# Single and paired swaps in a nanobody directed at a HicB-like antitoxin

The target is a HicB-like antitoxin domain-containing protein from Companilactobacillus mishanensis, and the sequence used may represent only one of its domains.

Target sequence: MKAVYPVTMIKCDRDYSPYYINIPDFDFSFHAENIVDAMETARQNICKRIMKLNREGKVIPKSNSIIPTTYQSDIITLIDIDTDKYLNLPEKKRFKVMF

Starting nanobody (VHH): QVQLQESGGGLVQAGGSLTLSCAVSGLTLRIIAMGWFRQAPGKEREFVAAINSLSGRTYYTDSVKGRFTISRDNAKNTVFLQMNSLKPEDTAVYYCAAMLPRDNPDLRRLGEYNYWGQGTQVTVSS

This is the structural model for those sequences.
């Protein structure tokens, strides 16, 4: 499944993981070290959530390329995802830092 | 320090309207959400409405849907609660709250808000 979703980012005043990312279509947010890490982490988490919704037979948020004028952030971008590419990644790579 | 100051409370007849406002000062940290909570005498503080400051998405408790509207003025860091069709059960002290960045926030949850105003009294007469 291929889709796009808007994400918002703000830079917080802190030394570690200073970017705060919000993904409105999935009501999900996290901190990241830099913009590249933020984009990749967003892609992985969107794919993970889509696959969970699919397993549970729940409605998946439709692909959304619209950025409403109400968004207020330092960075607003579209993130493309491909769940088939996510499924082909080794499981250890996706969860290496777990413990 | 971030400070929140509510205004616009007062006495109003049932069926009437009020607009509450909440001014935020001390802008050193980015806030991600603003909320309104209320506390009637002898009851616990309950969620009324919230707005995601980044996306503008709004949330309401069921008893106020269609009657209350939360909005913000981005230029002035001010949040509003337009209250229409007021009922006696809306009588309470109304509190404004602000949330700092946190992972997977629940904007309805009182315990996730970091800053609180002093409250403004709303009294709806029958």
């Amino acid at each position: 499944m291929k889709a796009v979703y808007p994400v918002t980012m703000i830079k917080c005043d802190r030394d570690y993981s200073p970017y705060y990312i919000n993904i409105p279509d999935f009501d999900f947010s996290f901190h990241a070290e830099n913009i590249v890490d933020a984009m990749e982490t967003a892609r992985q988490n969107i794919c993970k959530r889509i696959m969970k919704l699919n397993r549970e037979g729940k409605v998946i948020p439709k692909s959304n390329s619209i950025i409403p004028t109400t968004y207020q952030s330092d960075i607003i971008t579209l993130i493309d995802i491909d769940t088939d590419k996510y499924l082909n990644l080794p499981e250890k790579k996706r969860f290496k830092v777990m413990f | 320090q971030v400070q929140l100051q509510e205004s616009g409370g007062g006495l109003v007849q049932a069926g009437g309207s009020l607009t509450l406002s909440c001014a935020v000062s001390g802008l050193t940290l980015r806030i991600i959400a603003m909320g309104w909570f209320r506390q009637a005498p002898g009851k616990e503080r309950e969620f009324v409405a919230a707005i995601n400051s980044l996306s503008g998405r709004t949330y309401y408790t069921d008893s106020v849907k269609g009657r209350f509207t939360i909005s913000r003025d981005n230029a002035k860091n001010t949040v509003f609660l337009q209250m229409n069709s007021l009922k006696p059960e809306d009588t309470a002290v109304y509190y404004c709250a602000a949330m700092l960045p946190r992972d997977n926030p629940d904007l309805r949850r009182l315990g996730e808000y970091n800053y609180w105003g002093q409250g403004t009294q709303v009294t709806v007469s029958s």

The site comprises target strand residues, among them Ile10, Tyr20, Asn22 and Asp27 to His31, and loop residues such as Cys12, Pro24 and Thr70 to Gln72. Numbering is sequential along each chain and follows no antibody scheme.

All structures and binding outcomes here come from calculation, and none has been measured. Each trial swaps nanobody residues in the parent, the best design up to that point. The starting design has no reliably modelled pose, so its contacts are unknown.

## 1. Leu54→Val and Arg57→Trp

These CDR2 swaps shorten an aliphatic side chain and replace a positive charge with a large aromatic group. Predicted binding is weaker. The variant also lacks a reliable pose, so contacts cannot explain the decline, and the starting design remains the parent.

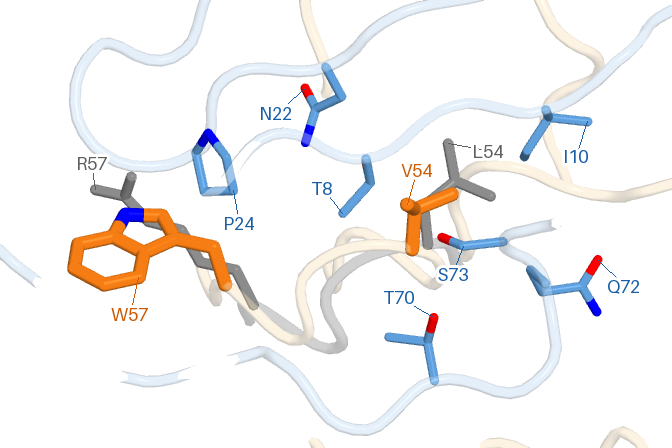
Leu54→Val and Arg57→Trp (old side chains gray, new ones orange) are shown with target residues in blue, including Ile10, Asn22, Pro24 and Gln72. Each close-up shows one of several predicted models, with close polar atoms joined by dashes; the description keeps to bonds found in a majority of the models.

## 2. Leu54→Phe

CDR2 position 54 stays hydrophobic but gains an aromatic ring. The calculation disfavors the swap, which is dropped. With neither design placed dependably, the cause is unknown.

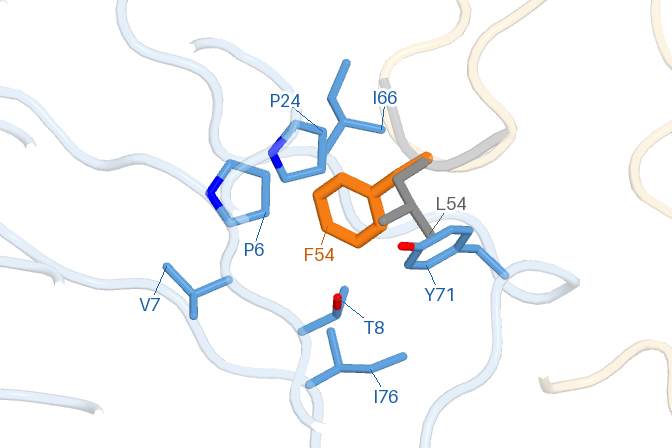
Leu54→Phe is shown with target Thr8, Pro24 and Tyr71, the old binder laid onto the new pose.

## 3. Arg102→Leu and Pro105→Asn

In CDR3, a charged residue becomes hydrophobic and a rigid proline gives way to a polar amide. Computed binding goes down, and neither swap is kept. No settled pose emerges to suggest why.

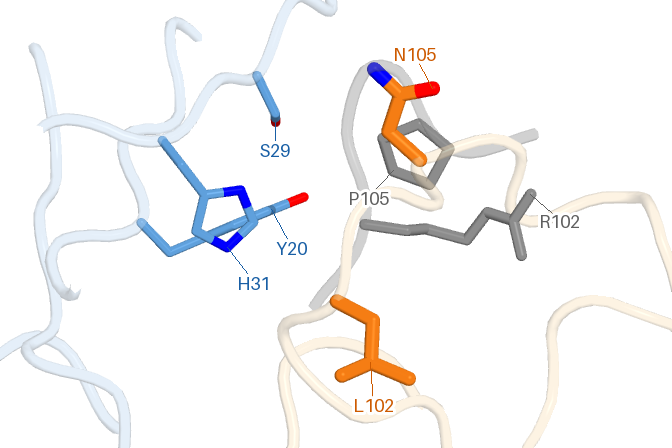
Arg102→Leu and Pro105→Asn are shown with target Tyr20, Ser29 and His31.

## 4. Pro101→Met and Arg102→Lys

This pair removes a different CDR3 proline while preserving the neighbouring positive charge. It is predicted to be harmful and is discarded. The placement is still too uncertain to interpret.

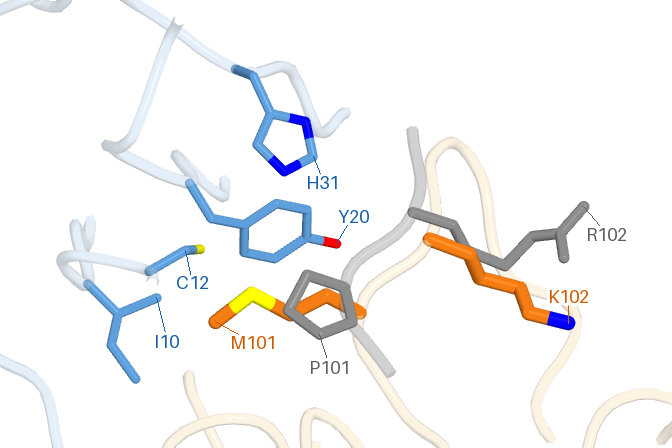
Pro101→Met and Arg102→Lys are shown with target Ile10, Cys12, Tyr20 and His31.

## 5. Leu29→Gly and Arg102→Leu

CDR1 loses a side chain, and leucine again replaces the CDR3 arginine. The modelled interaction gets much stronger, and this variant becomes the parent.

A defined pose appears, with the Leu102 backbone hydrogen-bonded to the target's Tyr20 and Ser29. Gly29 makes no lasting target contact and may act through loop shape. Neither swap can take sole credit, particularly as Leu102 brought no gain alongside Asn105 in trial 3.

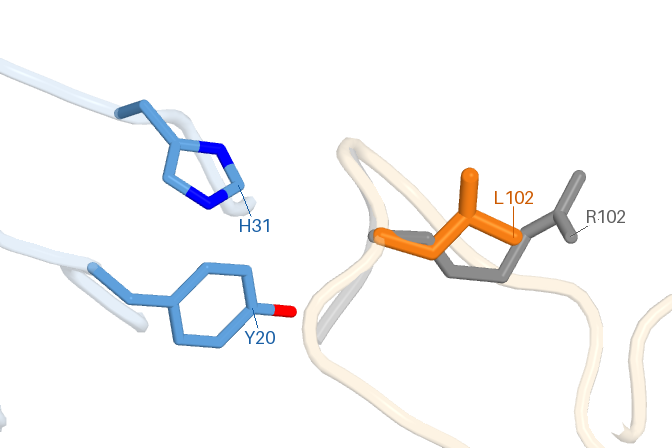
Arg102→Leu is shown with target Tyr20 and His31.

## 6. Leu102→Gly

This swap removes the side chain from the residue whose backbone bonds to the target's Tyr20 and Ser29. Predicted binding is far weaker, so leucine stays. The pose is no longer defined. Glycine could make the same backbone bonds, which suggests that a side chain here helps hold CDR3 in shape.

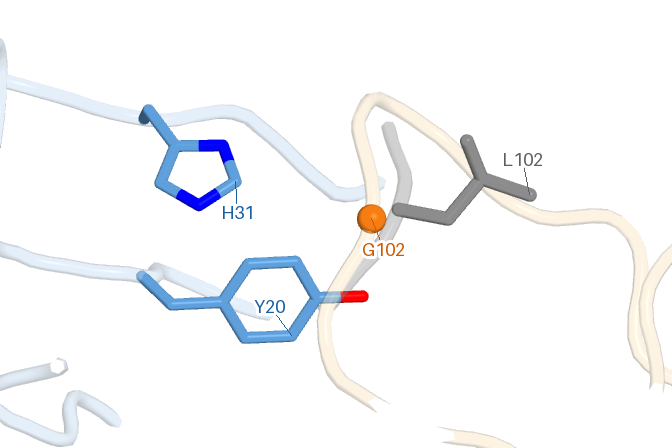
Leu102→Gly is shown with target Tyr20 and His31.

## 7. Leu102→Ile and Asp103→His

Leu102 supplies its backbone bonds, while Asp103 rests against the target's Phe30 and hydrogen-bonds to both the backbone and side chain of His31. The pair is strongly disfavored by the calculation and is dropped. No dependable pose remains. Histidine may be unable to replace the carboxylate as a hydrogen-bond acceptor, although the two swaps are not separated.

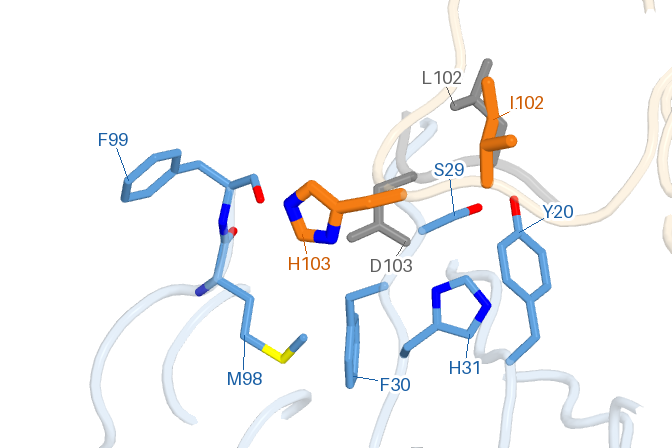
Leu102→Ile and Asp103→His are shown with target Tyr20, Ser29, Phe30 and His31.

## 8. Ser53→Tyr and Gly56→Lys

In CDR2, Ser53 only grazes the target's Gln72, and Gly56 lies lightly against its Thr70. Computed binding goes down sharply, and the parent stands. The variant cannot be placed reliably, perhaps because larger side chains crowd the target loop or because the CDR2 turn needs glycine.

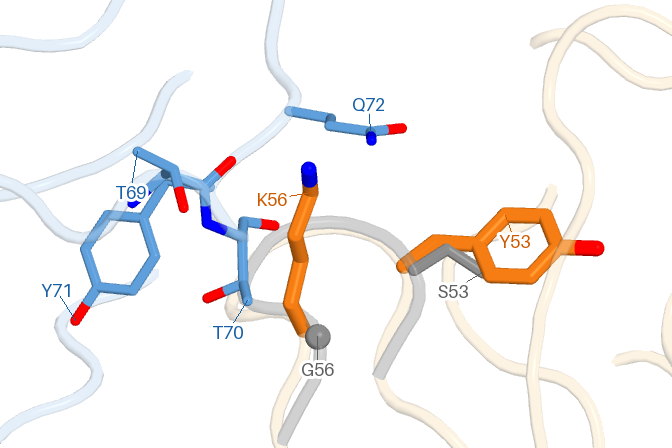
Ser53→Tyr and Gly56→Lys are shown with target Thr69 to Gln72, the variant laid onto the earlier design's pose.

## 9. Arg57→Asn and Leu102→Ile

Arg57 brushes the target's Pro24 and Asp27, and Leu102 bonds through its backbone to Tyr20 and Ser29. The pair is predicted to be harmless but offers no clear gain, so the parent is retained.

Asn57 keeps only the faint Pro24 contact and Ile102 only the Tyr20 bond, while the nanobody's Tyr59 gains a possibly compensating hydrogen bond to the target's Asp27. That isoleucine is tolerated here points to His103 as the likelier problem in trial 7.

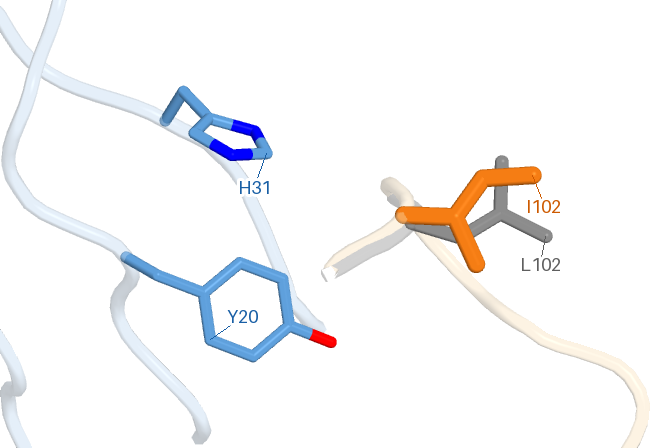
Leu102→Ile is shown with target Tyr20 and His31.

## 10. Leu54→Glu

Leu54 lies against the target's Ile10 and Tyr20 and shares a backbone-to-backbone hydrogen bond with Gln72. With glutamate, the modelled interaction gets much weaker, and the swap is rejected.

Glu54 trades these contacts for a hydrogen bond to the target's Ser73. The nanobody's Ser55 also loses its hold on target Thr70 and Tyr71, and framework Asn74 its bond to target Gln72. A charge probably suits this hydrophobic patch poorly and displaces the surrounding loop.

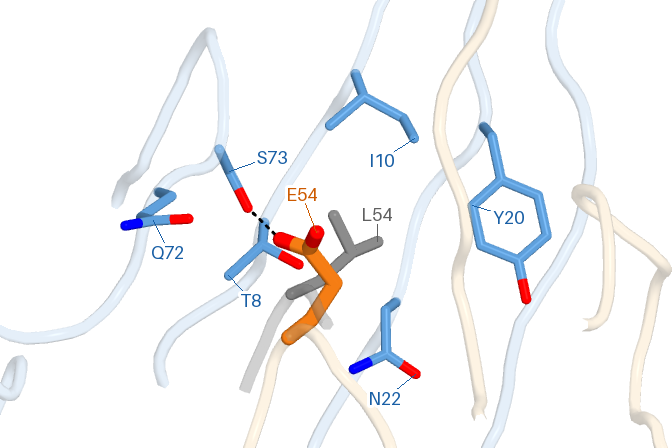
Leu54→Glu is shown with target Ile10, Tyr20, Gln72 and Ser73.

## 11. Pro101→Leu and Leu102→Pro

Pro101 sits against the target's Cys12 and Tyr20, next to the backbone bonds of Leu102. Exchanging the two residues is predicted to be very harmful, and the original order is kept. The pose becomes uncertain. Shifting the proline probably reshapes CDR3, and it also removes the backbone NH at position 102.

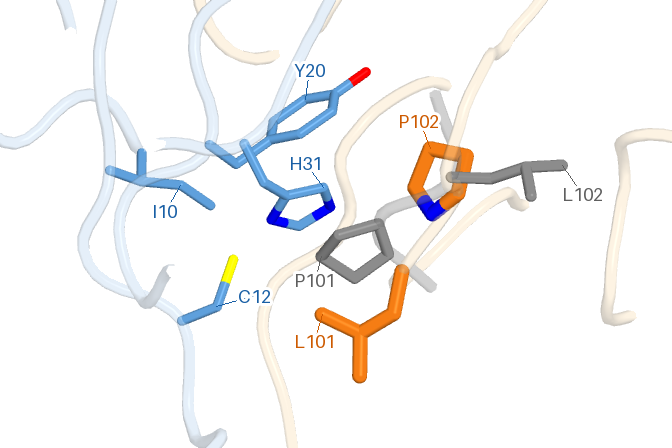
Pro101→Leu and Leu102→Pro are shown with target Ile10, Cys12, Tyr20 and His31.

## 12. Gly56→His and Asp103→Gln

Gly56 makes slight contact with the target's Thr70, and Asp103 engages its Phe30 and His31. The calculation heavily disfavors the pair, which is set aside. No trustworthy pose is found. Both positions have featured in earlier losses, and either the added bulk at 56 or the missing charge at 103 could be responsible.

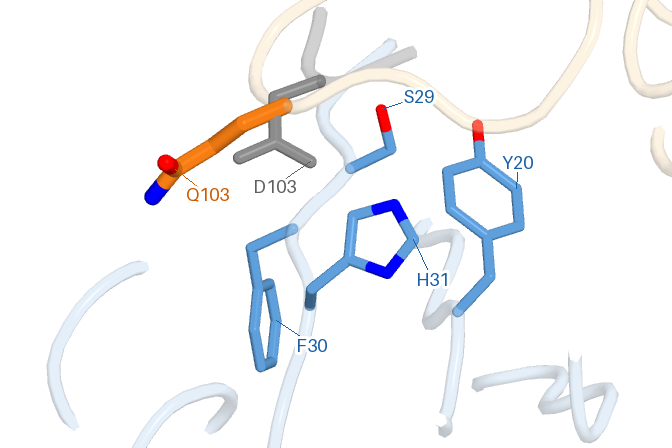
Asp103→Gln is shown with target Tyr20, Ser29, Phe30 and His31.

## 13. Leu54→Phe

The swap from trial 2 returns in a parent where Leu54 is modelled against the target's Ile10 and Tyr20, with a backbone bond to Gln72. Predicted binding is much weaker, and leucine is retained. The defined pose disappears. Since phenylalanine is also hydrophobic, the patch appears to select for size and shape as well.

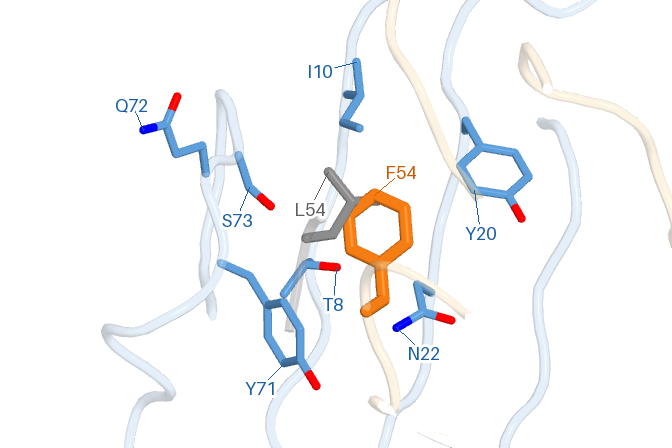
Leu54→Phe is shown with target Ile10, Tyr20, Asn22 and Gln72.

## 14. Leu100→Val and Asp103→Glu

Leu100 has no persistent target contact, whereas Asp103 meets the target's Phe30 and hydrogen-bonds to His31. Computed binding goes up, and both swaps enter the parent.

Glu103 preserves the aspartate's contacts and adds packing against the target's Ser29 and His31, while Val100 stays off the interface. The nanobody's Arg30 gains a hydrogen bond to the backbone of target Lys11, and Leu102 loses its bond to Ser29. A longer reach with the same charge plausibly helps, but an indirect effect of Val100 cannot be excluded.

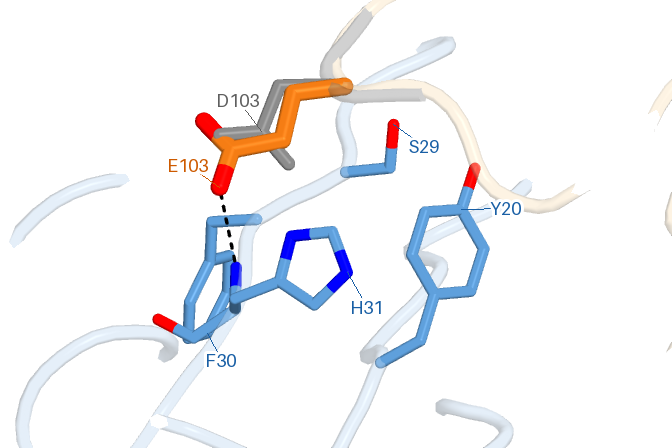
Asp103→Glu is shown with target Tyr20, Ser29, Phe30 and His31.

## 15. Pro101→Val and Leu102→Val

Pro101 contacts the target's Cys12 and Tyr20, and the Leu102 backbone bonds to Tyr20. The modelled interaction gets far weaker with two valines, so neither is adopted. The pose is lost. As in trials 4 and 11, a decline accompanies removal of Pro101, whose ring may stiffen the loop, but position 102 changes in all three.

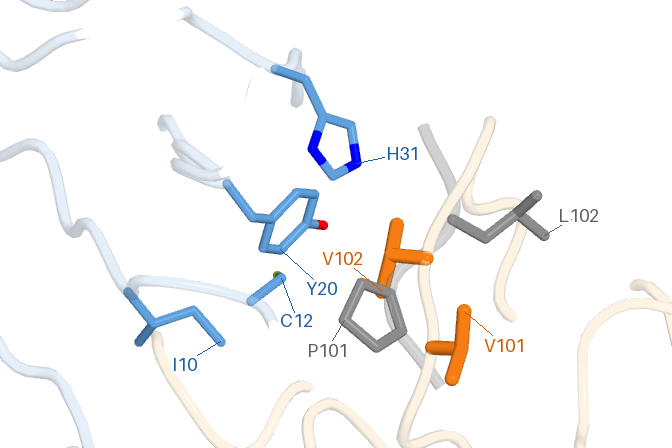
Pro101→Val and Leu102→Val are shown with target Ile10, Cys12, Tyr20 and His31.

## 16. Ser55→Asp

Ser55 rests against the target's Pro24 and Tyr71, and its backbone bonds to Thr70. The swap is favored by the calculation and is carried forward.

Asp55 keeps these contacts and adds a hydrogen bond to the target's Asn22, while the nanobody's Arg57 settles against Pro24. The carboxylate probably reaches an amide partner that the shorter serine cannot.

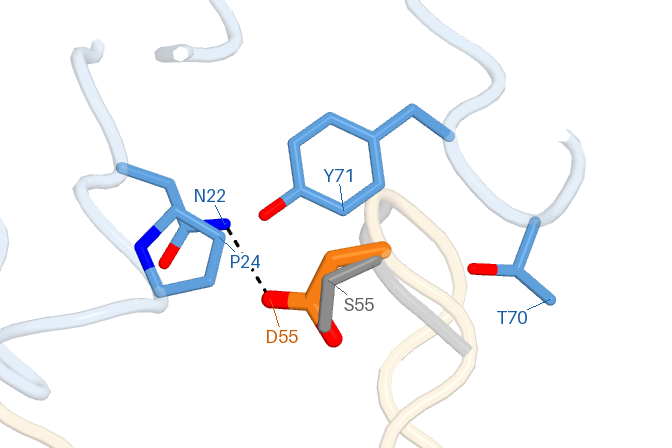
Ser55→Asp is shown with target Asn22, Pro24, Thr70 and Tyr71.

## The resulting design and what the target favors

The best design is that of trial 16, which carries Leu29→Gly, Ser55→Asp, Leu100→Val, Asp103→Glu and Arg102→Leu. Its predicted binding is far stronger than that of the starting nanobody, and its interface is modelled with confidence.

Final sequence: QVQLQESGGGLVQAGGSLTLSCAVSGLTGRIIAMGWFRQAPGKEREFVAAINSLDGRTYYTDSVKGRFTISRDNAKNTVFLQMNSLKPEDTAVYYCAAMVPLENPDLRRLGEYNYWGQGTQVTVSS

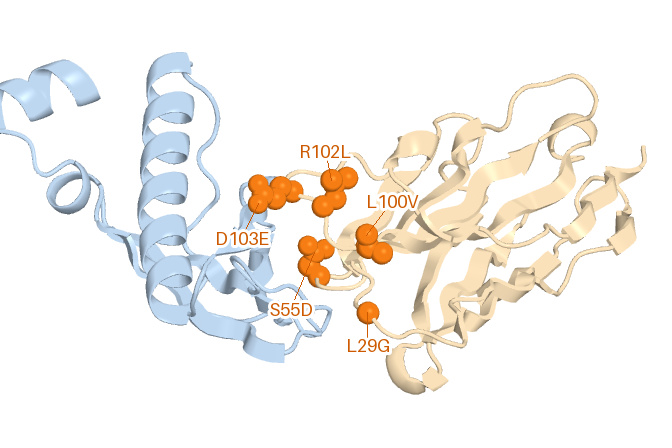
The final complex is shown with the target pale blue, the binder pale orange and the side chains that differ from the start as orange spheres.

In CDR2, the predictions favor leucine at 54, against the target's Ile10 and Tyr20, and aspartate at 55, bonded to its Asn22. Arg57 forms a salt bridge with target Asp27, although asparagine was tolerated there in an earlier pairing. Framework Arg72 and Asn74 add hydrogen bonds to the target's Thr70 backbone and Gln72, respectively.

In CDR3, they favor proline at 101 against the target's Cys12 and Tyr20, leucine or possibly isoleucine at 102, and an acidic residue at 103 facing His31. Asn104 extends this contact to the target's Phe28 and Ser29. In CDR1, the favored design has glycine at 29, Arg30 in a salt bridge with target Asp74, and Ile32 against target Tyr20. The roles of Arg30, Ile32, Asn104 and the framework residues rest on modelled contacts alone.

The predictions argue most directly against glutamate or phenylalanine at 54 and glycine at 102. On the less certain evidence of paired swaps, they also discourage bulky residues at 53 and 56, replacement of Pro101, and loss of the negative charge at 103.